Interviewer: The target is the phage tail assembly chaperone protein, TAC.

Its sequence is: MSKTNHGTTYVVVGDDKHELRLTLKAVKGIEARFGGLAPALHEVQKLSLGATAAVIAIGSGMSTKPKDIEALEEQIFDAGLGNVAPEVLPYLLSALNPAGKSDEEVEKEAAAGNE

The starting minibinder is: SDEVLEKLEIALRLFIRALRTFIEIVEEQEEEDEEAEEANLRILELIISFFISDVREILEEASQ

The two are predicted to dock like this:
């Protein structure tokens, strides 16, 4: 289970802990790379090493250059793709869930008060 | 063939893994209103549709 359900997901790869934040920039980056959030979910669900690495890189705001993605892929492979990819799924599921609200949306609704 | 069966087994295991992950997320949710339930069902349908799509691709490839 993800360590948070507020749009932020932590993914552990070996000794590194990556903070994946549900931001507009990250969503747009994933959409640009995969053609949509649903295709990204599909690729990670299929245990695509490249997709798992790319989502982690984009969601955490690290470099997405091919060399940096390849380095992350090696780390994921060493940690076990079957251990890492399931930790990424909650992040993508949160991004896809229109009734599941980001921290920003919850704050907007609370601020609006009477709507 | 043995190759088709192996591909179908892999697809099924990946689907079950995704489903387990999804169920765990849903069980940890504190929200129980109808809007949250409908959103969860739509995501579940998406996960299932991916599995069906994968199976269809495997079978179409095998028919060539």
């Amino acid at each position: 289970m993800s360590k948070t359900n507020h749009g932020t997901t932590y993914v552990v790869v070996g000794d590194d802990k990556h903070e994946l934040r549900l931001t507009l920039k990250a969503v747009k980056g994933i959409e640009a790379r995969f053609g949509g959030l649903a295709p990204a979910l599909h690729e990670v669900q299929k245990l695509s090493l490249g997709a798992t690495a790319a989502v982690i890189a984009i969601g955490s705001g690290m470099s997405t250059k091919p060399k940096d993605i390849e380095a992350l892929e090696e780390q994921i492979f060493d940690a076990g793709l079957g251990n890492v990819a399931p930790e990424v799924l909650p992040y993508l599921l949160s991004a896809l869930n229109p009734a599941g609200k980001s921290d920003e949306e919850v704050e907007k609704e609370a601020a609006a008060g009477n709507e | 063939s043995d190759e088709v069966l192996e591909k179908l087994e892999i697809a099924l295991r990946l689907f079950i893994r995704a489903l387990r992950t999804f169920i765990e997320i849903v069980e940890e949710q504190e929200e129980e209103d109808e809007e949250a339930e409908e959103a969860n069902l739509r995501i579940l349908e998406l996960i299932i549709s991916f599995f069906i799509s994968d199976v269809r691709e495997i079978l179409e490839e095998a028919s060539q």

Designer: All structures and effects on binding here are computed predictions, not measurements.

Interviewer: The first mutant changes binder Ile25 to Leu and Phe50 to Trp. Ile25, on helix 1, rests against target Pro90 and Leu93, while Phe50, on helix 2, covers target Ala38, Leu41, His42 and Gln45. What happens?

Designer: It underperforms the starting design in silico and has no reliable placement on the target. Tryptophan may be too bulky, but the two mutations are not separated. The start remains the reference, the best design so far, on which each mutant is built.

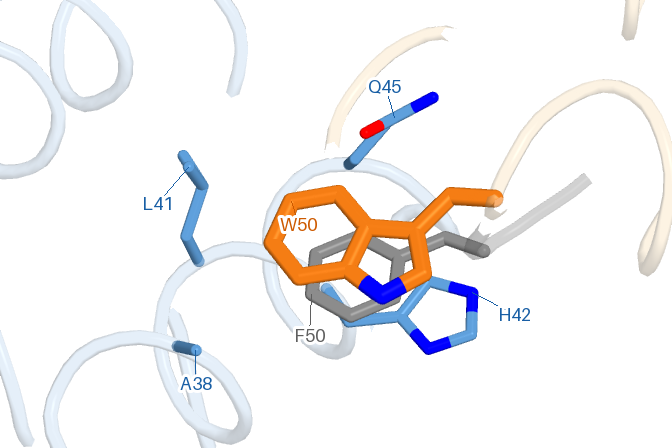
Phe50 to Trp, with the old side chain gray, the new one orange, and target Ala38, Leu41, His42 and Gln45 blue. Only one of the repeated predictions is pictured each time, with dashes for its possible hydrogen bonds; only those that persist from model to model count as bonds in the text.

Interviewer: What about Phe50 to Asn alone, at that same patch?

Designer: It roughly matches the reference in silico. Asn50 loses target Ala38 and Leu41 but stays against His42 and Gln45, hydrogen bonding to the latter. Binder Leu46 and Ile47 gain target Leu41 and Leu93, respectively, and binder Glu57 forms a salt bridge with target Lys46. Meanwhile, binder Leu14 and Ala18 lose target Lys46 and Gln45. Gains may offset losses, and Phe50 stays.

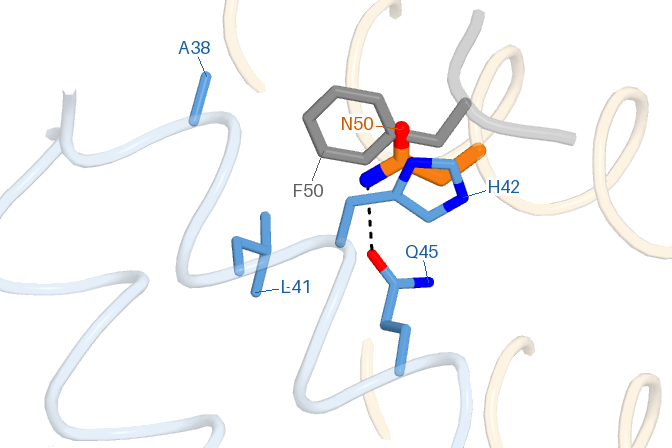
Phe50 to Asn beside target Ala38, Leu41, His42 and Gln45.

Interviewer: Next come Ala36 to Gln and Leu46 to Ile, both on helix 2. Ala36 grazes target Ala99, and Leu46 lies against target Ala38.

Designer: This pair outperforms the reference in silico, and both mutations carry forward. Gln36 brushes target Asn97 and Ala99, while Ile46 only skims Ala38. A longer polar side chain may suit the target loop around Asn97, but such light contacts don't establish which mutation helps.

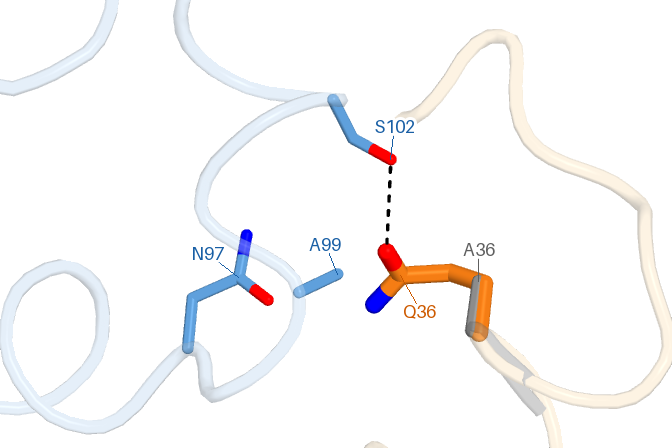
Ala36 to Gln near target Asn97, Ala99 and Ser102, with the old binder laid onto the new pose.

Interviewer: How about Ile25 to Phe, Glu30 to Asp and Phe50 to Tyr? Glu30 sits in a binder loop without lasting target contact, while Ile25 and Phe50 occupy the patches around target Pro90 and His42.

Designer: The mutant underperforms in silico, and its binding mode is uncertain. Larger side chains at both patches could crowd the interface, though no single mutation can be blamed.

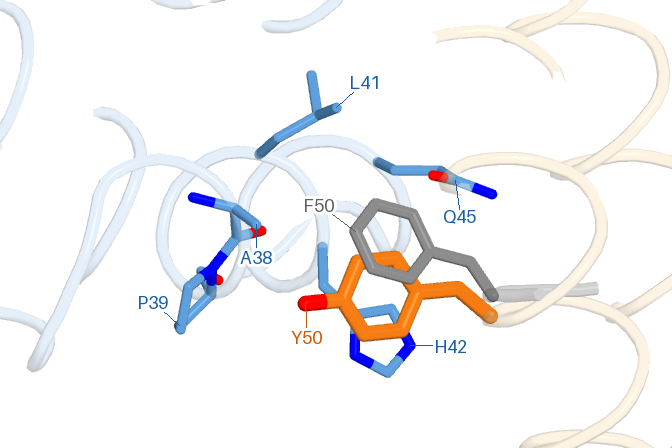
Phe50 to Tyr among target Ala38, Pro39, Leu41, His42 and Gln45.

Interviewer: Suppose Glu28 to Ala is paired with Ile46 to Leu. Glu28, on helix 1, has no regular target partner, and Ile46 just reaches target Ala38.

Designer: In silico, that underperforms the reference, with no dependable pose. It restores the original residue at 46, but the accompanying mutation keeps this from showing that isoleucine is preferred.

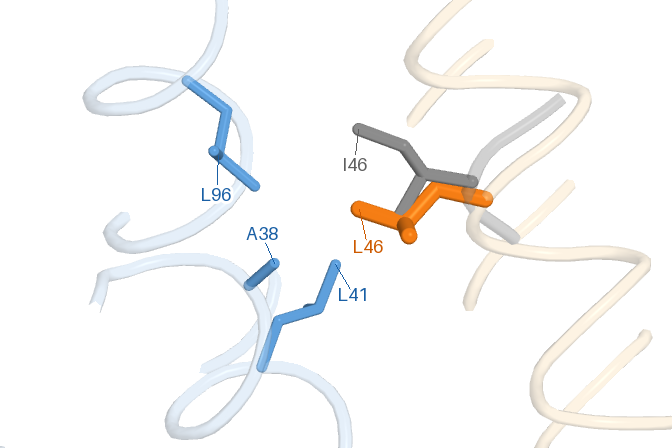
Ile46 to Leu near target Ala38, Leu41 and Leu96.

Interviewer: What does Ala11 to His do? Ala11 is on helix 1 and makes no consistent contact with the target.

Designer: It underperforms in silico, leaving the binder's placement unresolved. The contacts offer no explanation. Histidine is larger and less favorable in helices than alanine, and either property might matter.

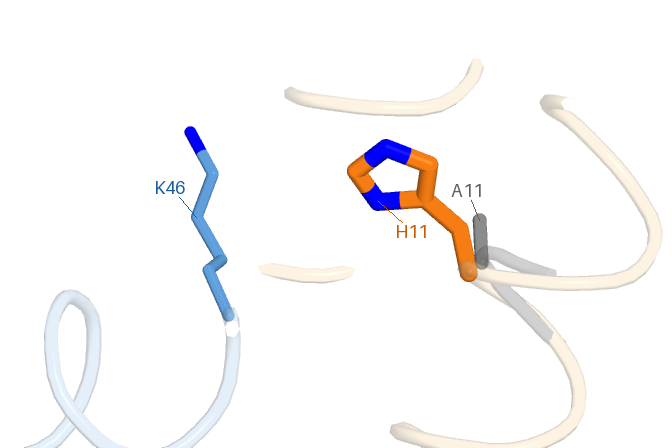
Ala11 to His near target Lys46, with the mutant laid onto the earlier design's pose.

Interviewer: And Phe50 to Asn on the present reference, where the ring still meets target Ala38, Leu41, His42 and Gln45?

Designer: This time it underperforms in silico, and no trustworthy pose emerges. The background differs only at binder positions 36 and 46, so tolerance of asparagine appears to depend on context. Perhaps Leu46 compensates in a way that Ile46 cannot.

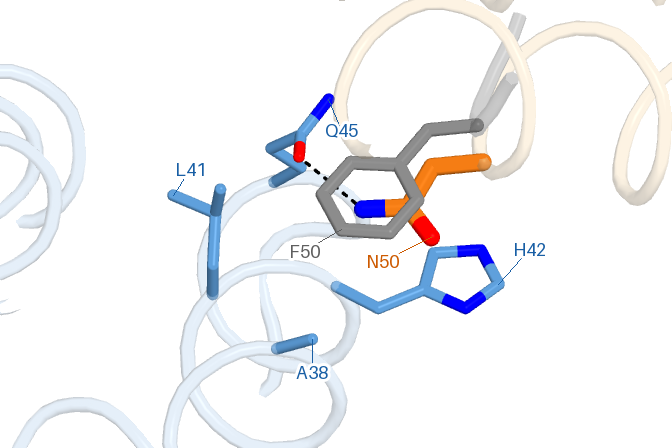
Phe50 to Asn facing target Ala38, Leu41, His42 and Gln45.

Interviewer: Now Phe50 to Asn comes with Ile46 to Leu and Ile25 to Lys. That alters the side chains near target Ala38 and the one against target Pro90 and Leu93.

Designer: The combination underperforms in silico and lacks a convincing placement. Restoring Leu46 is not enough here. However, lysine brings a charge to a nonpolar patch, which could mask any compensation.

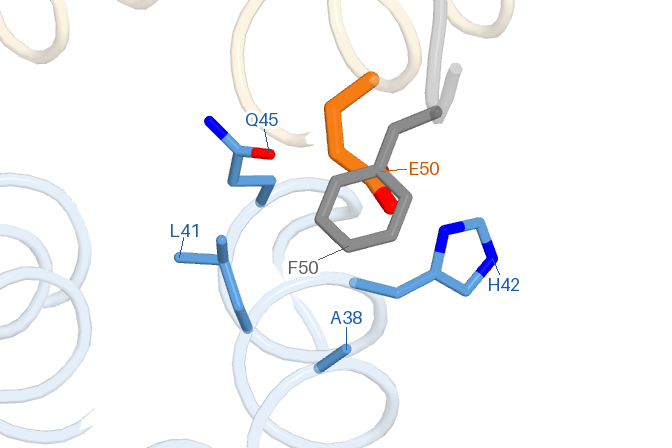
Phe50 to Glu beside target Ala38, Leu41, His42 and Gln45.

Interviewer: Just before that mutant in the series, on the same reference, come Glu24 to Asp, Ile43 to Leu and Phe50 to Glu. Glu24, on helix 1, has no stable target contact, Ile43, on helix 2, meets target Leu96 and Asn97, and Phe50 covers its usual patch.

Designer: That set underperforms in silico, without a reliable pose. A carboxylate beside target Ala38 and Leu41 may be costly to bury, and aspartate tends to weaken helices, but the effects cannot be separated.

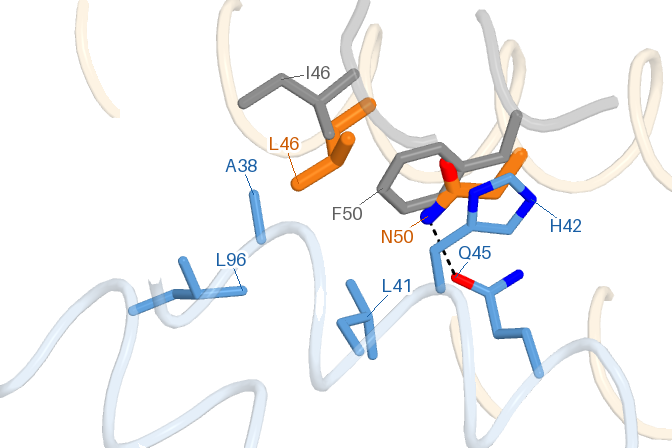
Phe50 to Asn and Ile46 to Leu near target Ala38, Leu41, His42, Gln45 and Leu96.

Interviewer: What about Asp54 to Ser? On helix 2, Asp54 hydrogen bonds to target His42 and lies against Lys46.

Designer: It underperforms by a wide margin in silico, and the complex becomes uncertain. Serine is shorter and uncharged, so it probably cannot replace a carboxylate that both reaches the histidine and complements the lysine's positive charge.

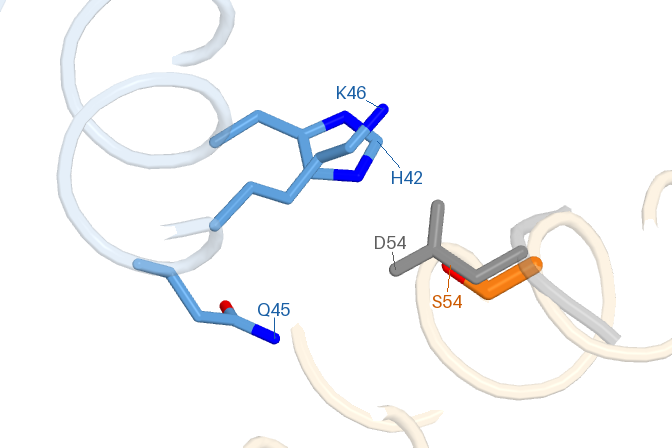
Asp54 to Ser near target His42, Gln45 and Lys46, with the mutant laid onto the earlier design's pose.

Interviewer: How does Ile25 to Leu fare alone, at the contact with target Pro90 and Leu93?

Designer: It outperforms in silico and becomes the new reference. Leu25 touches the same target residues. Moving the branch farther from the backbone may improve the fit or favor the helix while preserving hydrophobicity. This also casts suspicion on Trp50 in the first mutant, although the background differs.

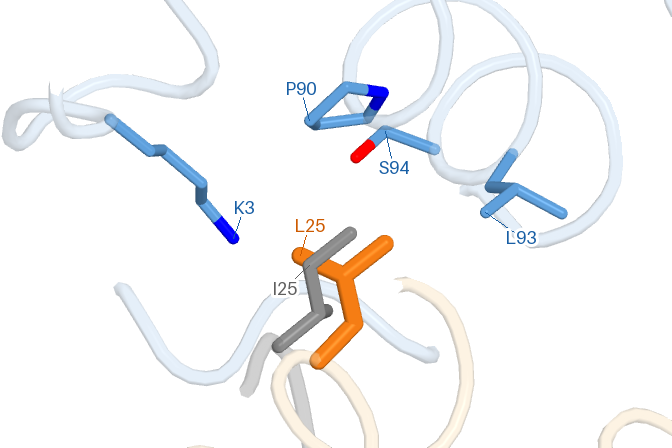
Ile25 to Leu beside target Lys3, Pro90, Leu93 and Ser94.

Interviewer: Then Glu28 to Ala by itself, where the glutamate still has no lasting target contact?

Designer: The mutant greatly underperforms in silico, with no credible pose. Direct contacts don't account for this. Losing a polar, charged surface residue might affect the binder's own helices or its longer-range electrostatics.

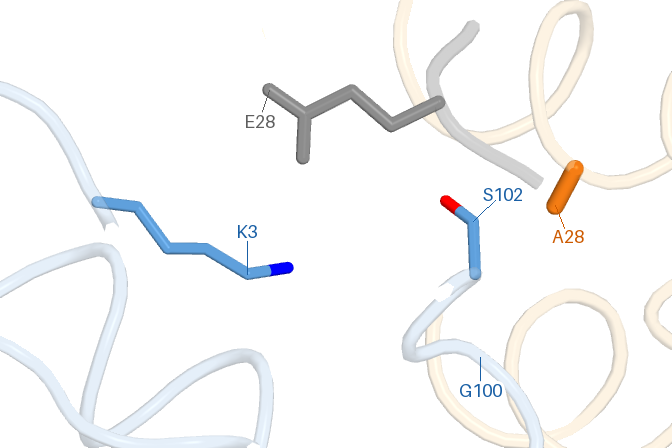
Glu28 to Ala near target Lys3, Gly100 and Ser102, with the mutant laid onto the earlier design's pose.

Interviewer: Consider Ala11 to His, Leu14 to Ile and Asp54 to Ser. Ala11 has no regular partner, Leu14 on helix 1 rests against target Lys46 and Leu47, and Asp54 has a hydrogen bond to target His42 and a salt bridge to Lys46.

Designer: Together they underperform heavily in silico, and the placement is unreliable. His11 and Ser54 are each unfavorable alone on an earlier reference, so this says little about Ile14.

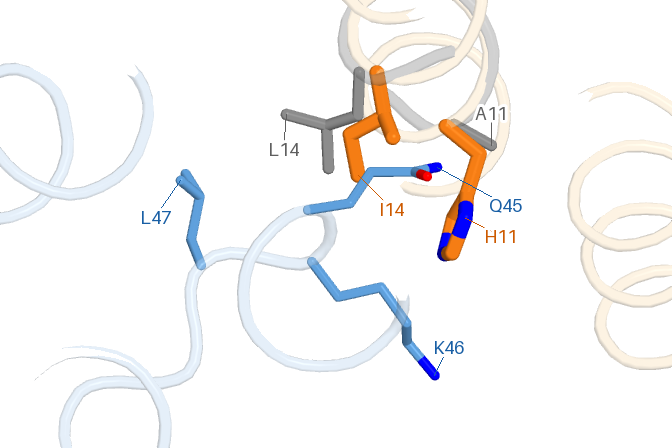
Leu14 to Ile and Ala11 to His near target Gln45, Lys46 and Leu47, with the mutant laid onto the earlier design's pose.

Interviewer: What does Phe50 to Asn do with Leu25 in place? Here the ring contacts target Ala38, Leu41 and His42.

Designer: It underperforms sharply in silico. Asn50 keeps target His42 and hydrogen bonds to Gln45, while binder Ile46, Ile47 and Asp54 gain packing with target Ala38, Leu93 and Lys46, respectively. But binder Thr21, Phe22 and Leu25 lose target Leu89, Leu93 and Pro90, in that order. Removing the ring may let helix 2 settle closer at the expense of helix 1.

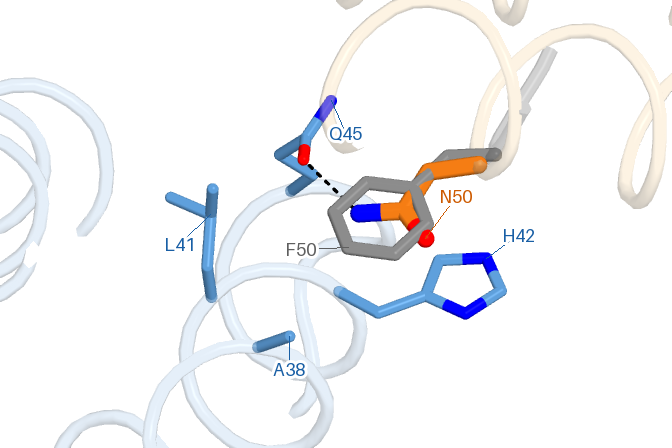
Phe50 to Asn with target Ala38, Leu41, His42 and Gln45.

Interviewer: Next are Leu14 to Ile and Ile46 to Leu. Leu14 sits against target Lys46 and Leu47, and Ile46 grazes target Ala38.

Designer: In silico the pair underperforms by a large margin, giving no dependable pose. Both mutations preserve hydrophobicity, which suggests that side-chain shape matters at one or both sites.

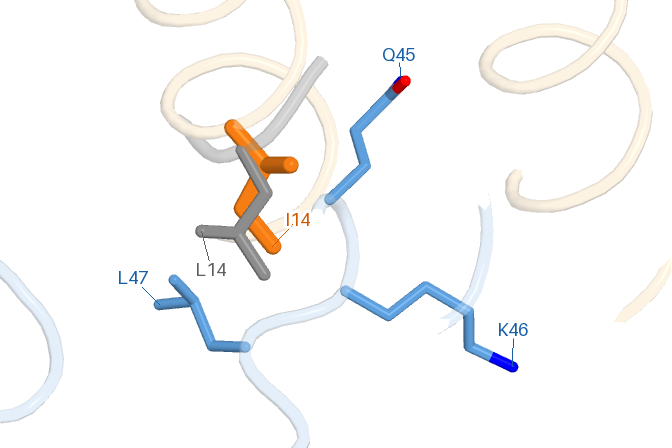
Leu14 to Ile beside target Gln45, Lys46 and Leu47.

Interviewer: And Ala11 to His with Glu28 to Ala, where neither original residue steadily touches the target?

Designer: That mutant strongly underperforms in silico. His11 finds no lasting partner, Ala28 brushes target Thr4, and binder Phe22 loses target Leu93. The outcome agrees with the single mutants, and the lost contact suggests an indirect effect on how helix 1 sits.

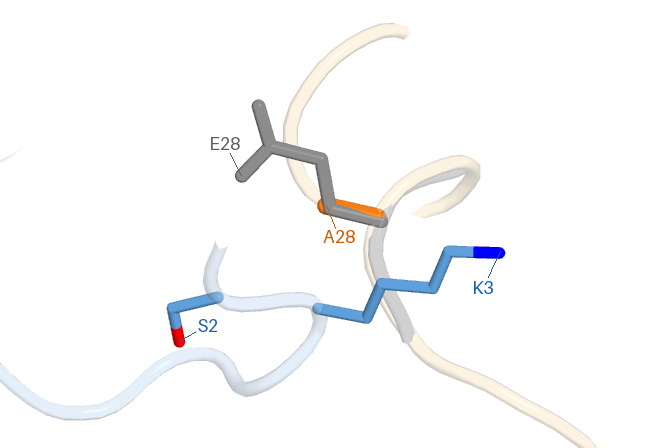
Glu28 to Ala near target Ser2 and Lys3, with the old binder laid onto the new pose.

Interviewer: What about Ala18 to Val, Glu28 to Gln and Glu30 to Asp? Ala18, on helix 1, contacts target Gln45, while neither glutamate has a consistent target partner.

Designer: The mutant outperforms in silico, and all three mutations enter the reference. Val18 keeps target Gln45 and also reaches Leu89, whereas Gln28 and Asp30 make no steady contact. Valine plausibly fills a small hydrophobic gap, though its contribution is not isolated. Gln28 suggests that position 28 can do without a negative charge, so alanine's problem may be length or polarity.

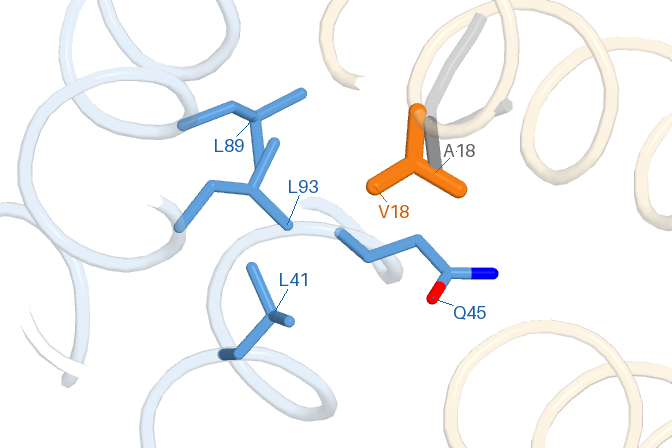
Ala18 to Val among target Leu41, Gln45, Leu89 and Leu93.

Interviewer: Take Arg17 to Lys, Glu38 to Ala and Ser53 to Glu. Arg17, on helix 1, lies against target Pro86. On helix 2, Glu38 has no stable target contact, and Ser53 skims target His42.

Designer: They underperform markedly in silico. Yet Lys17 and Glu53 keep the same partners, binder Ala38 remains without one, and binder Asn40 gains a hydrogen bond to target Asn97. The contacts leave the drop unexplained.

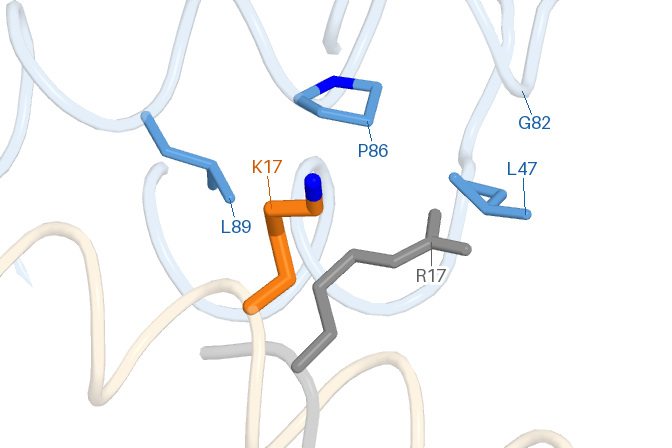
Arg17 to Lys near target Leu47, Gly82, Pro86 and Leu89.

Interviewer: How about Leu14 to Ala, Gln36 to Gly and Phe50 to Asn? Leu14 meets target Lys46 and Leu47, Gln36 now hydrogen bonds to target Asn97 and touches Ala99, and Phe50 covers target Ala38, Leu41, His42 and Gln45.

Designer: This underperforms the reference substantially in silico. Ala14 only grazes target Gln45, Gly36 loses the loop, and Asn50 retains just His42, with a hydrogen bond involving the backbone. Binder Ile46 and Ile47 gain target Ala38 and Leu93, apparently too little to offset trimming these side chains.

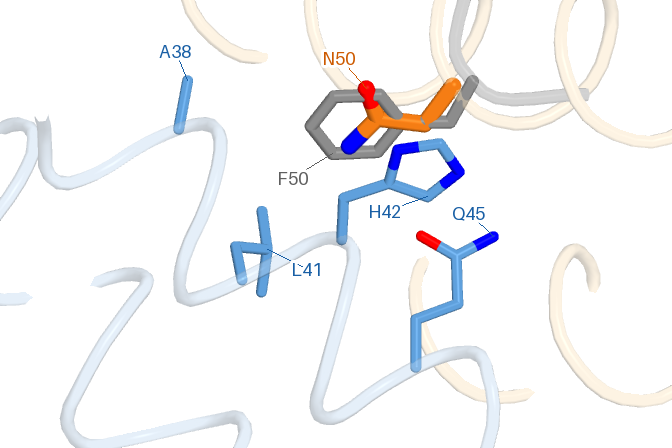
Phe50 to Asn alongside target Ala38, Leu41, His42 and Gln45.

Interviewer: Which design is best overall?

Designer: The one carrying Ala18 to Val, Ile25 to Leu, Glu28 to Gln, Glu30 to Asp, Ala36 to Gln and Leu46 to Ile. It far outperforms the start in silico, and its interface is predicted with confidence.

Its sequence is: SDEVLEKLEIALRLFIRVLRTFIELVEQQDEEDEEQEEANLRILEIIISFFISDVREILEEASQ

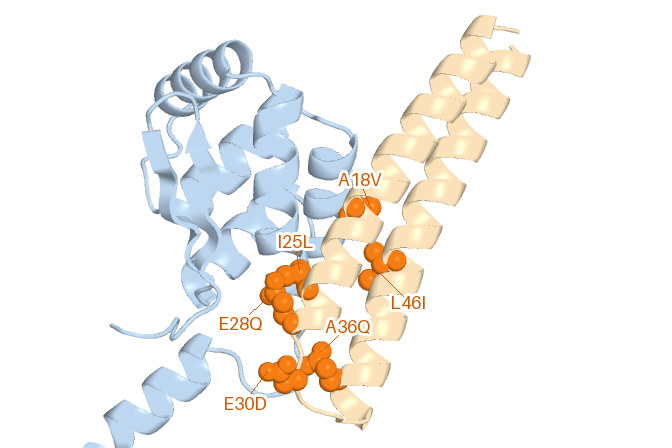
The final complex, with the target pale blue, the binder pale orange and side chains that differ from the start as orange spheres.

Interviewer: What does this target want from a binder?

Designer: The predictions favor a closely fitted hydrophobic face across both helices. On helix 1, that means leucine at 14 against target Lys46 and Leu47, a compact valine at 18 against Gln45 and Leu89, and leucine over isoleucine at 25 against Pro90 and Leu93. Binder Arg17, Thr21 and Phe22 complete the cover from target Pro86 to Leu93. On helix 2, Ile43 meets target Leu96 and Asn97, and Phe50 spans target Ala38, Leu41, His42 and Gln45.

Around that face, they favor polar partners. Binder Asp54 engages target His42 and Lys46, binder Glu57 also pairs with Lys46, and binder Gln36 hydrogen bonds to target Asn97. Of these, only Asp54 is supported by a single mutant.

The predictions argue against serine at 54, histidine at 11 and alanine at 28, even though the last two positions lack steady target contacts. They also favor keeping Phe50: asparagine is tolerated only in the starting background, and tryptophan, tyrosine and glutamate appear only in combinations that underperform.